Researcher: The target is an OB-fold nucleic acid binding domain-containing protein from bacteria.

Target sequence: MKKSLISLFSMLIMSFSVHATEARIEAYKAPFHVGETVMACGKVAQVSQGKKSQYLNLDKSYPNQTLTILIWNRNLKPFEERFGKLDNLEDQKICVRGKITEYKNKLQIQVSNPQYLRLMK

Starting nanobody, numbered sequentially along the chain: EVQLVESGGGLVQAGGSLRLSCAASGFTVSDYPMYWYRQAPGKQRVVVASILRSGMTAYSNSVKGRFTISRDNAKNTVYLQMNSLKPEDTAVYYCARKVEGSDTGAHHWGQGTQVTVSS

Predicted complex (target, then binder):
């Protein structure tokens, strides 16, 4: 009884663990994925500072960016430990895992941990 | 209950125009991102246009400059104006809204409307 149930569920669990295949998209496709968790990739056109946050604007600079990656200043230290000053990411291709949200007519992903940001090269 | 009903498809010569309509019920179209998808014979369903809650629009590269998505909030209806149609635009066109709370991109679909572009 116990052995057969564990075996069946183990196979199903292993199958579902691969289901963490979020769509990998180029950043210009972000409008098609609002509300989804994706791996979004694009070139950092501009790094800018807000009052309490840093912004990585993909593809184009503000106000024409395709997607903004937002890092709150309170979370910034681990990013700087891994990547140095975020300005160093300008002109680099990155991929970011997170949920695409719409805020004040712009699309963004908020990232709290550097493990969700990958420098591509 | 969410319902989406597409209309306006048909047979048209290359270079022609069609306007598709998507009448929505069970929700307000301006409260959600709305999408047009198409499915050509033997191919996967792919997105061609979006209109976000803000009114911001986006298009696939294959239709950009030729197609225009819009909405009429008073009629609770989304439109797809298709100009300069090509034979490769032949497909079933679907209006879509994403299922609330789905991170995987599940959609509410309409029944679809056939567009056939002859050369």
């Amino acid at each position: 009884m116990k052995k057969s149930l564990i075996s069946l569920f183990s196979m199903l669990i292993m199958s579902f663990s691969v289901h963490a295949t979020e769509a990998r998209i180029e950043a210009y496709k972000a409008p098609f994925h609002v509300g989804e968790t994706v791996m979004a990739c694009g070139k950092v056109a501009q790094v800018s500072q807000g009052k309490k946050s840093q912004y990585l604007n993909l593809d184009k600079s503000y106000p024409n960016q395709t997607l903004t990656i937002l890092i709150w200043n309170r979370n910034l230290k681990p990013f700087e430990e891994r990547f140095g000053k975020l300005d160093n990411l300008e002109d680099q291709k990155i991929c970011v895992r997170g949920k695409i949200t719409e805020y004040k007519n712009k699309l963004q992903i908020q990232v709290s941990n550097p493990q969700y940001l990958r420098l591509m090269k | 209950e969410v319902q989406l009903v597409e209309s306006g498809g048909g047979l048209v010569q290359a270079g022609g125009s069609l306007r598709l309509s998507c009448a929505a019920s069970g929700f307000t179209v301006s409260d959600y991102p709305m999408y047009w998808y198409r499915q050509a014979p033997g191919k996967q369903r792919v997105v061609v246009a979006s209109i976000l809650r803000s009114g911001m629009t986006a298009y696939s590269n294959s239709v950009k400059g030729r197609f225009t998505i819009s909405r009429d909030n008073a009629k609770n209806t989304v439109y797809l104006q298709m100009n300069s149609l090509k034979p490769e635009d032949t497909a079933v066109y679907y209006c879509a809204r994403k299922v609330e709370g789905s991170d995987t991109g599940a959609h509410h679909w309409g029944q679809g409307t056939q567009v056939t572009v002859s050369s």

Modeller: All structures and effects on binding here are computed rather than measured.

Researcher: Tell me plainly whether Y59T in the binder helps or harms binding.

Modeller: Neither, really, by the prediction. Tyrosine at this CDR2 position only grazes the target's F32, and threonine does the same, so the aromatic ring seems to contribute little. The starting design remains the baseline, the best so far, on which the next round builds.

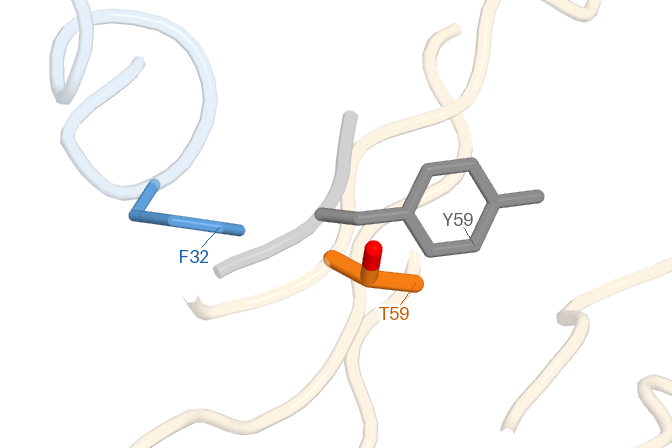
Y59T beside target F32, with the old side chain gray, the new one orange and target residues blue. Here and below, any dashes link polar atoms that lie close in one sampled model; some don't hold up in repeat predictions, and the text doesn't count them.

Researcher: Suppose L52V goes in. What happens to binding?

Modeller: Predicted binding stays put. L52, in CDR2, rests against the target's V34, E102 and L107. The shorter valine keeps E102 and trades the others for target P31. Meanwhile binder S50 gains a hydrogen bond to the P31 backbone, and binder R53 settles against E102. Gains and losses may cancel, and the baseline keeps leucine.

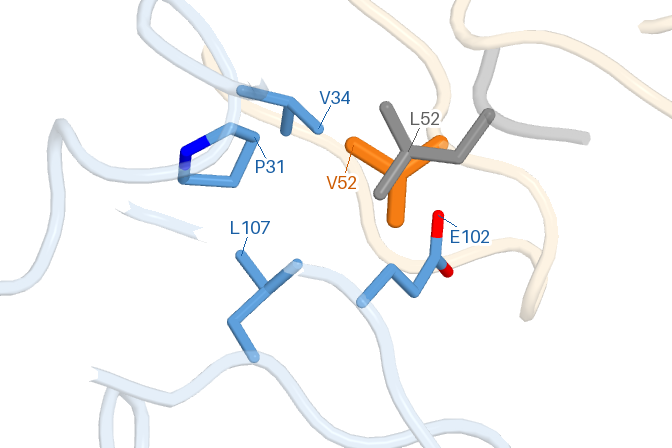
L52V among target P31, V34, E102 and L107.

Researcher: Will the target be bound less tightly after Y59W+K98M?

Modeller: Yes, far less tightly in the prediction, so neither is kept. K98, in CDR3, hydrogen-bonds to the backbone of target F32 and forms a salt bridge with target E36. Methionine's uncharged side chain can replace neither interaction, which is a plausible cause. But the variant has no reliable placement on the target, and the bulky tryptophan at 59 could share the blame.

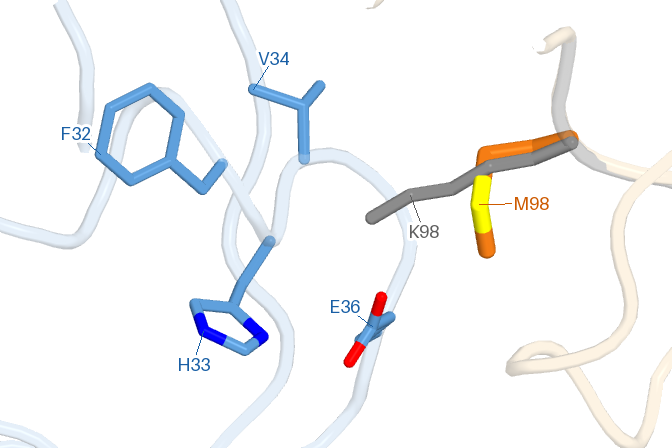
K98M, overlaid on the earlier pose, with target F32, H33, V34 and E36.

Researcher: Does Y35R+A58G undermine what the baseline already does well?

Modeller: Yes, it badly undermines predicted binding and is dropped. Y35 in CDR1 hydrogen-bonds to the backbone of target P31 and lies against target F32, while A58 in CDR2 touches both. The new arrangement is uncertain. Arginine brings a charge to a nonpolar patch, and glycine removes a methyl group and loosens the backbone, so either could hurt.

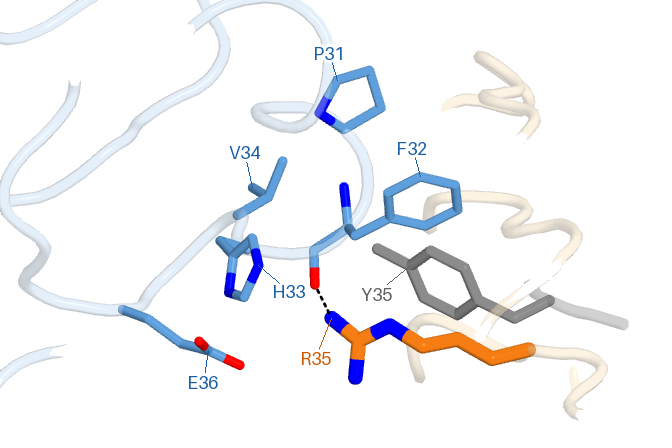
Y35R near target P31, F32, H33, V34 and E36.

Researcher: Does S50N help or harm?

Modeller: It harms modelled binding. S50, in CDR2, sits against target F32. Asparagine keeps that contact and adds a hydrogen bond to the target's P31 backbone, while binder K98 gains one to the V34 backbone. However, binder Y35 loses its bond to P31, and binder P33 and L52 lose touch with target V34 and L107, respectively. The larger side chain apparently unsettles its neighbours, and serine stays.

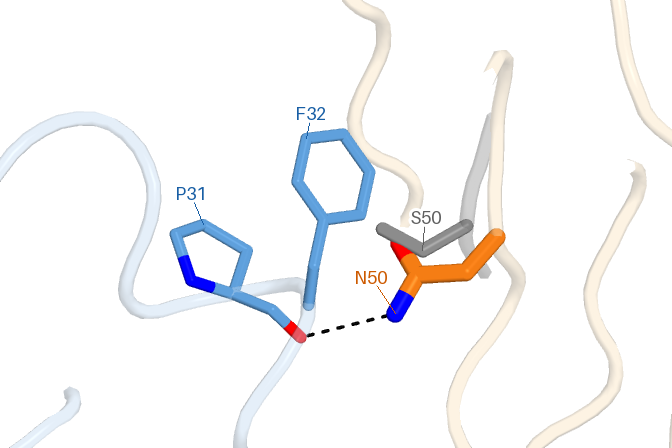
S50N with target P31 and F32.

Researcher: What happens to binding with Y35W+D103Y?

Modeller: It is predicted to fall sharply. Tryptophan retains tyrosine's contacts with target P31 and F32. In CDR3, D103 skims the target's G35, E36, T37 and K99, whereas Y103 finds no lasting contact. Binder K98 also loses its hydrogen bond to the F32 backbone. These modest changes don't fully explain so large a drop, and neither substitution can be singled out. Both are discarded.

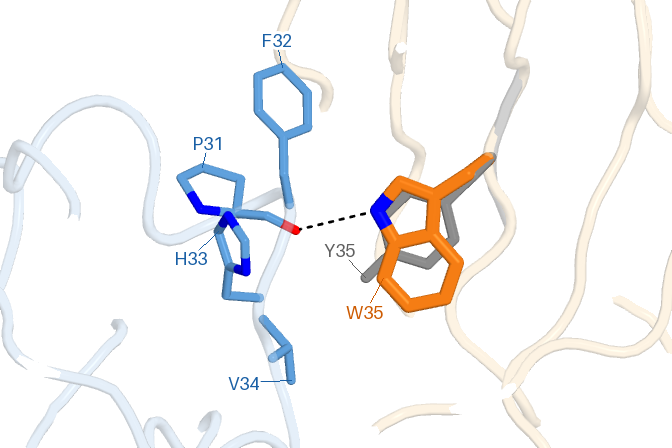
Y35W with target P31, F32, H33 and V34.

Researcher: Will the target be held less tightly after L52H?

Modeller: Yes, the expected hold is much weaker, so leucine remains. No dependable pose emerges, but the rigid, polar imidazole probably suits the target's nonpolar V34 and L107 less well than leucine's branched hydrocarbon does.

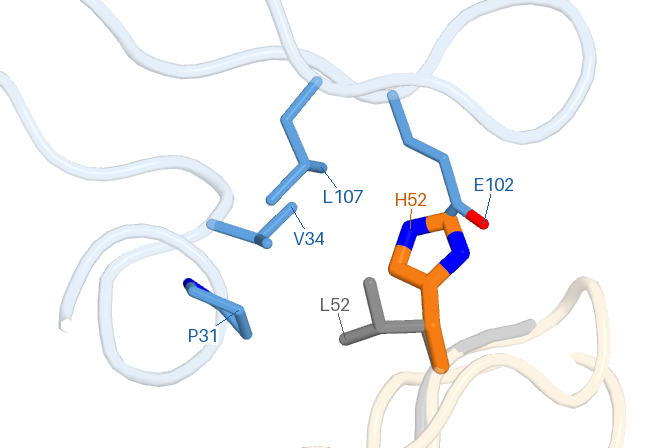
L52H, overlaid on the earlier pose, with target P31, V34, E102 and L107.

Researcher: Does Y35L+S102D undermine the baseline?

Modeller: No, it builds on it, with better predicted binding. Leucine gives up tyrosine's hydrogen bond to target P31 but still lies against F32. Binder S50 now bonds to that P31 backbone, and binder K98 gains contact with target H33 and V34. The binder's residue 102, in CDR3, only brushes target G35 as either serine or aspartate. A smaller residue at 35 may let its neighbours seat better, though the credit can't be divided. This pair enters the baseline.

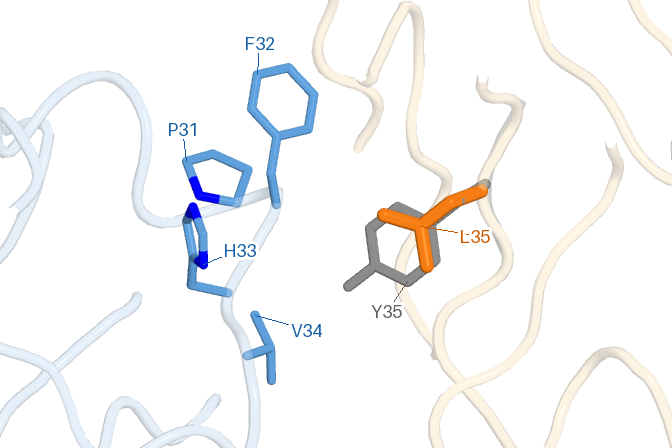
Y35L with target P31, F32, H33 and V34.

Researcher: Plainly, does S50M+Y59W help or harm?

Modeller: It harms computed binding greatly and is not carried forward. The variant can't be placed with confidence. Methionine lacks the hydroxyl that lets serine bond to target P31, and it needs more room beside F32. Y59 is peripheral, but tryptophan there has now appeared in two poor pairs, so it can't be cleared.

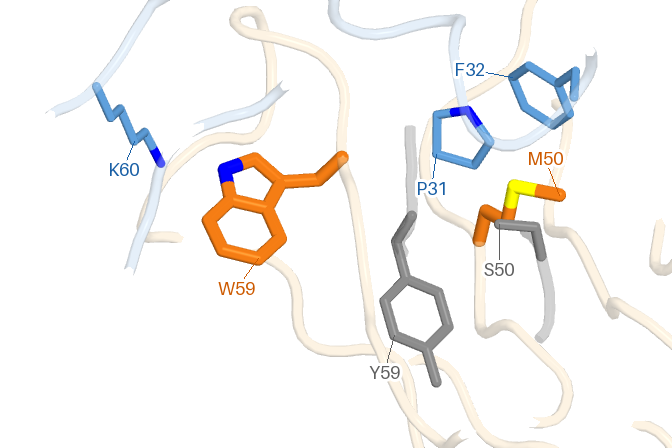
S50M+Y59W with target P31, F32 and K60.

Researcher: If the binder takes D102R, what happens to binding?

Modeller: Predicted binding decreases, so aspartate stays. Its glancing contact with target G35 gives way to no stable contact for arginine. Elsewhere, binder S54 and D103 lose backbone hydrogen bonds with target E102 and T37, respectively, and binder K98 leaves target V34. Reversing the charge may shift CDR3, so even a residue that hardly meets the target can matter.

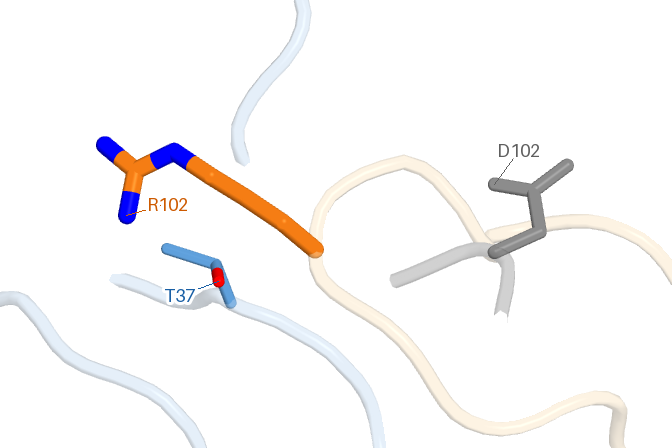
D102R near target T37, with the old binder overlaid on the new pose.

Researcher: Will L52F loosen the hold on the target?

Modeller: Yes, by a wide margin in the prediction, and it is rejected. With no trustworthy pose, I can only infer that the ring fits poorly where leucine meets target V34, E102 and L107. Valine is tolerated while histidine and phenylalanine are not, which suggests that shape matters and hydrophobicity alone is insufficient.

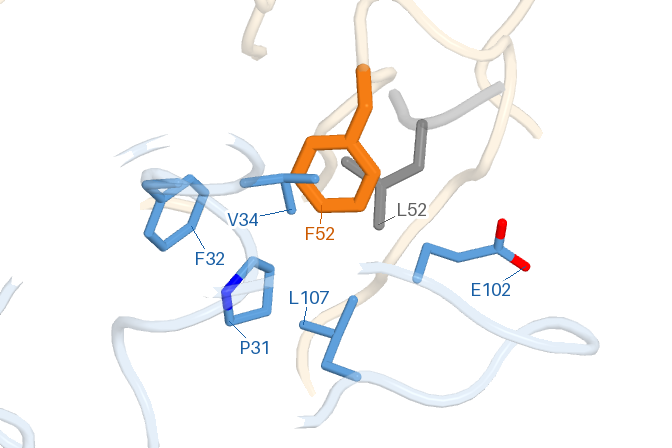
L52F among target P31, F32, V34, E102 and L107.

Researcher: Does Y59F undercut the baseline?

Modeller: No, it keeps pace in modelled binding. With or without its hydroxyl, the ring makes only faint contact with target F32. Binder M56 loses contact with target P31 at no evident cost. The baseline is unchanged.

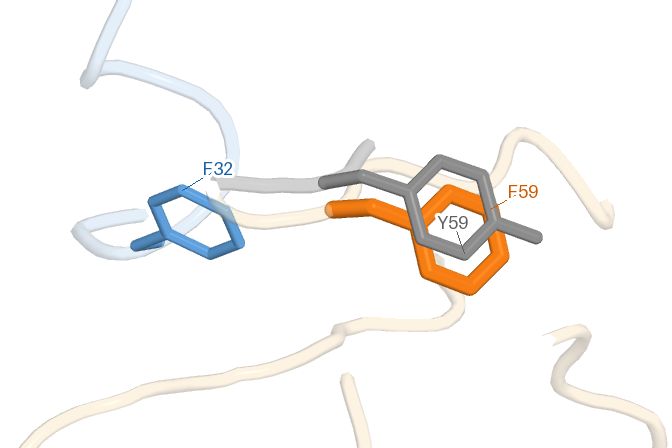
Y59F beside target F32.

Researcher: Is S50R+Y59S a help or a harm?

Modeller: A severe harm to predicted binding, so neither stays. The binding geometry is unresolved. Since position 59 accepts the similarly small threonine, suspicion falls on arginine, which would put a long, charged chain where serine fits against target P31 and F32. The pair doesn't prove that, though.

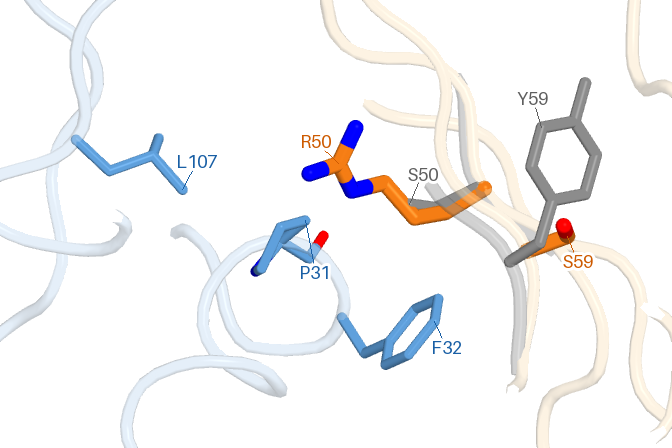
S50R+Y59S, overlaid on the earlier pose, with target P31, F32 and L107.

Researcher: What does S50F+G105Y do to binding?

Modeller: Binding is expected to drop steeply, and the baseline stands. Phenylalanine can't supply serine's hydrogen bond to target P31 and may crowd F32. G105, in CDR3, scarcely reaches target E36, but tyrosine there could restrict the loop or obstruct its approach. No convincing pose appears, and either substitution could be responsible.

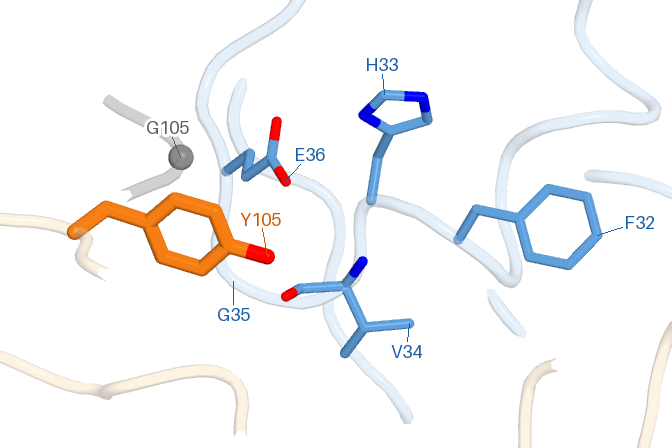
G105Y, overlaid on the earlier pose, with target F32, H33, V34, G35 and E36.

Researcher: Will the target be bound less tightly after A58V?

Modeller: Yes, far less tightly as computed. Valine touches target P31 and F32 just as alanine does, but binder S50 loses its hydrogen bond to P31, binder L52 parts from target L107, and binder S54 loses its backbone bond to target E102. The extra methyl groups seem to wedge CDR2 out of position. Alanine is retained.

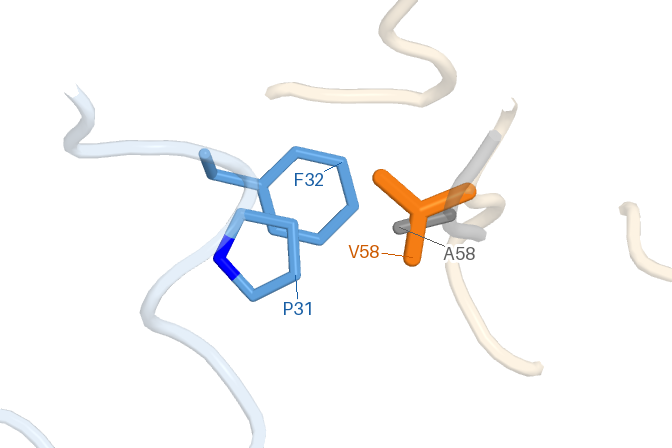
A58V against target P31 and F32.

Researcher: Does Y59D undermine what the baseline does well?

Modeller: No, predicted binding is about level. Aspartate, like tyrosine, just skims target F32, and the lost contact between binder M56 and target P31 again seems unimportant. This edge position appears to accept even a negative charge, but with no gain, tyrosine stays.

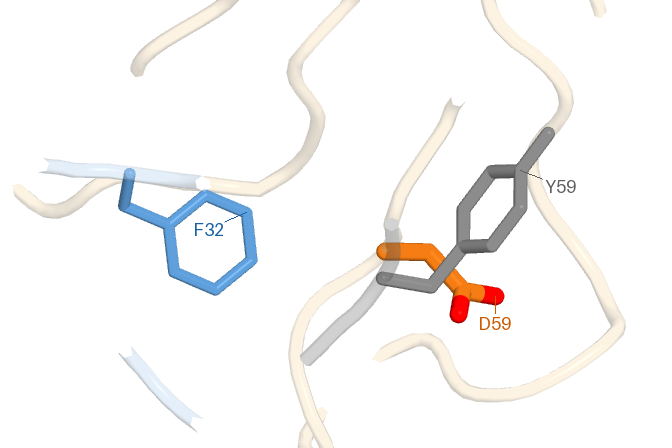
Y59D beside target F32.

Researcher: Tell me whether D103T helps or harms.

Modeller: It helps, according to the prediction. In the baseline, D103 lies against target E36 and holds target T37 through a backbone-to-backbone hydrogen bond and a further hydrogen bond. Threonine loses the latter, keeps the rest and adds contact with target K99. Its methyl group may improve the packing, and removing a negative charge beside E36 may ease repulsion. D103T joins the baseline.

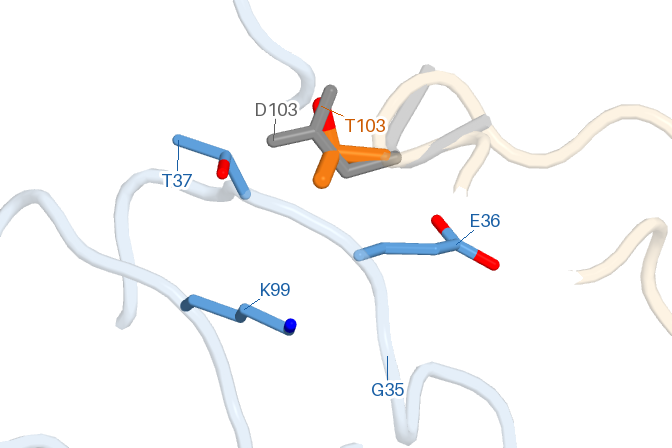
D103T with target G35, E36, T37 and K99.

Researcher: What happens to binding if A58V goes into this baseline?

Modeller: Modelled binding decreases sharply, and alanine stays. Valine still meets target P31 and F32, but binder S50 again loses its bond to P31, and this time binder K98 loses contact with target V34. The same result in two backgrounds suggests there is very little spare room at 58.

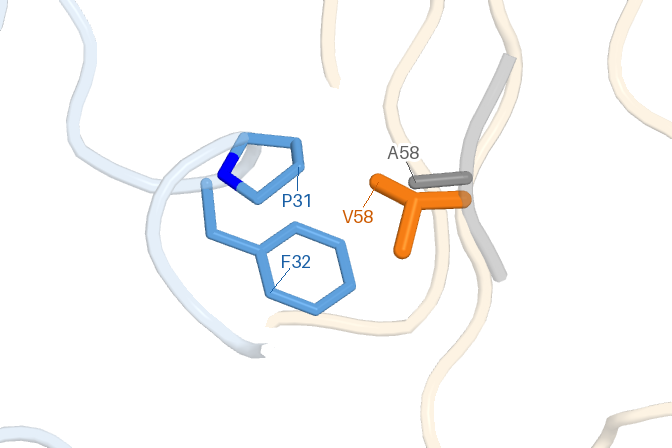
A58V with target P31 and F32.

Researcher: Which design is best overall?

Modeller: The one carrying Y35L+S102D+D103T. It is predicted to bind better than the start, with moderate confidence in its interface.

Its sequence: EVQLVESGGGLVQAGGSLRLSCAASGFTVSDYPMLWYRQAPGKQRVVVASILRSGMTAYSNSVKGRFTISRDNAKNTVYLQMNSLKPEDTAVYYCARKVEGDTTGAHHWGQGTQVTVSS

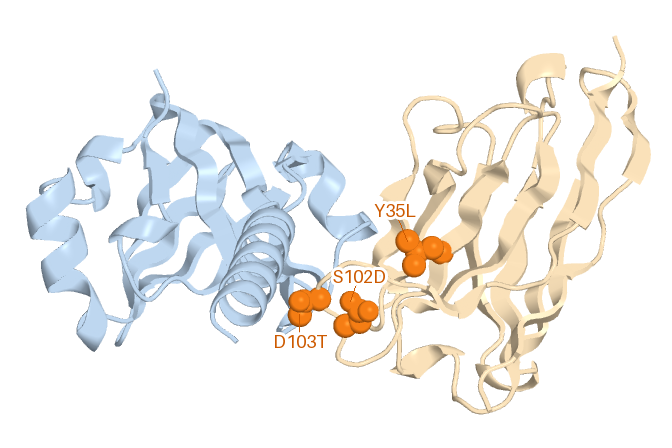
The whole final complex, with the target pale blue, the binder pale orange and the side chains of Y35L+S102D+D103T as orange spheres.

Researcher: What does this target want from a binder?

Modeller: The predictions favor a close fit around target P31 and F32. The binder supplies it with nonpolar L35 and framework V47, a small hydrogen-bonding serine at 50 and alanine at 58. Next door, binder P33 covers target V34, and position 52 does best with a branched aliphatic side chain. Binder R53 and S54 hold target E102 through a salt bridge and hydrogen bonds.

In CDR3, they favor lysine at 98, reaching the target's F32 backbone and E36, aspartate over arginine at 102, and threonine at 103, which touches target E36 and K99 while its backbone pairs with T37.

They disfavor enlarging binder positions 50 or 58 and putting a ring at 52. Arginine or tryptophan at 35, methionine at 98 and tyrosine at 103 or 105 are suspect, though seen only in pairs. Position 59 accepts threonine, phenylalanine or aspartate without benefit, while tryptophan there remains in doubt.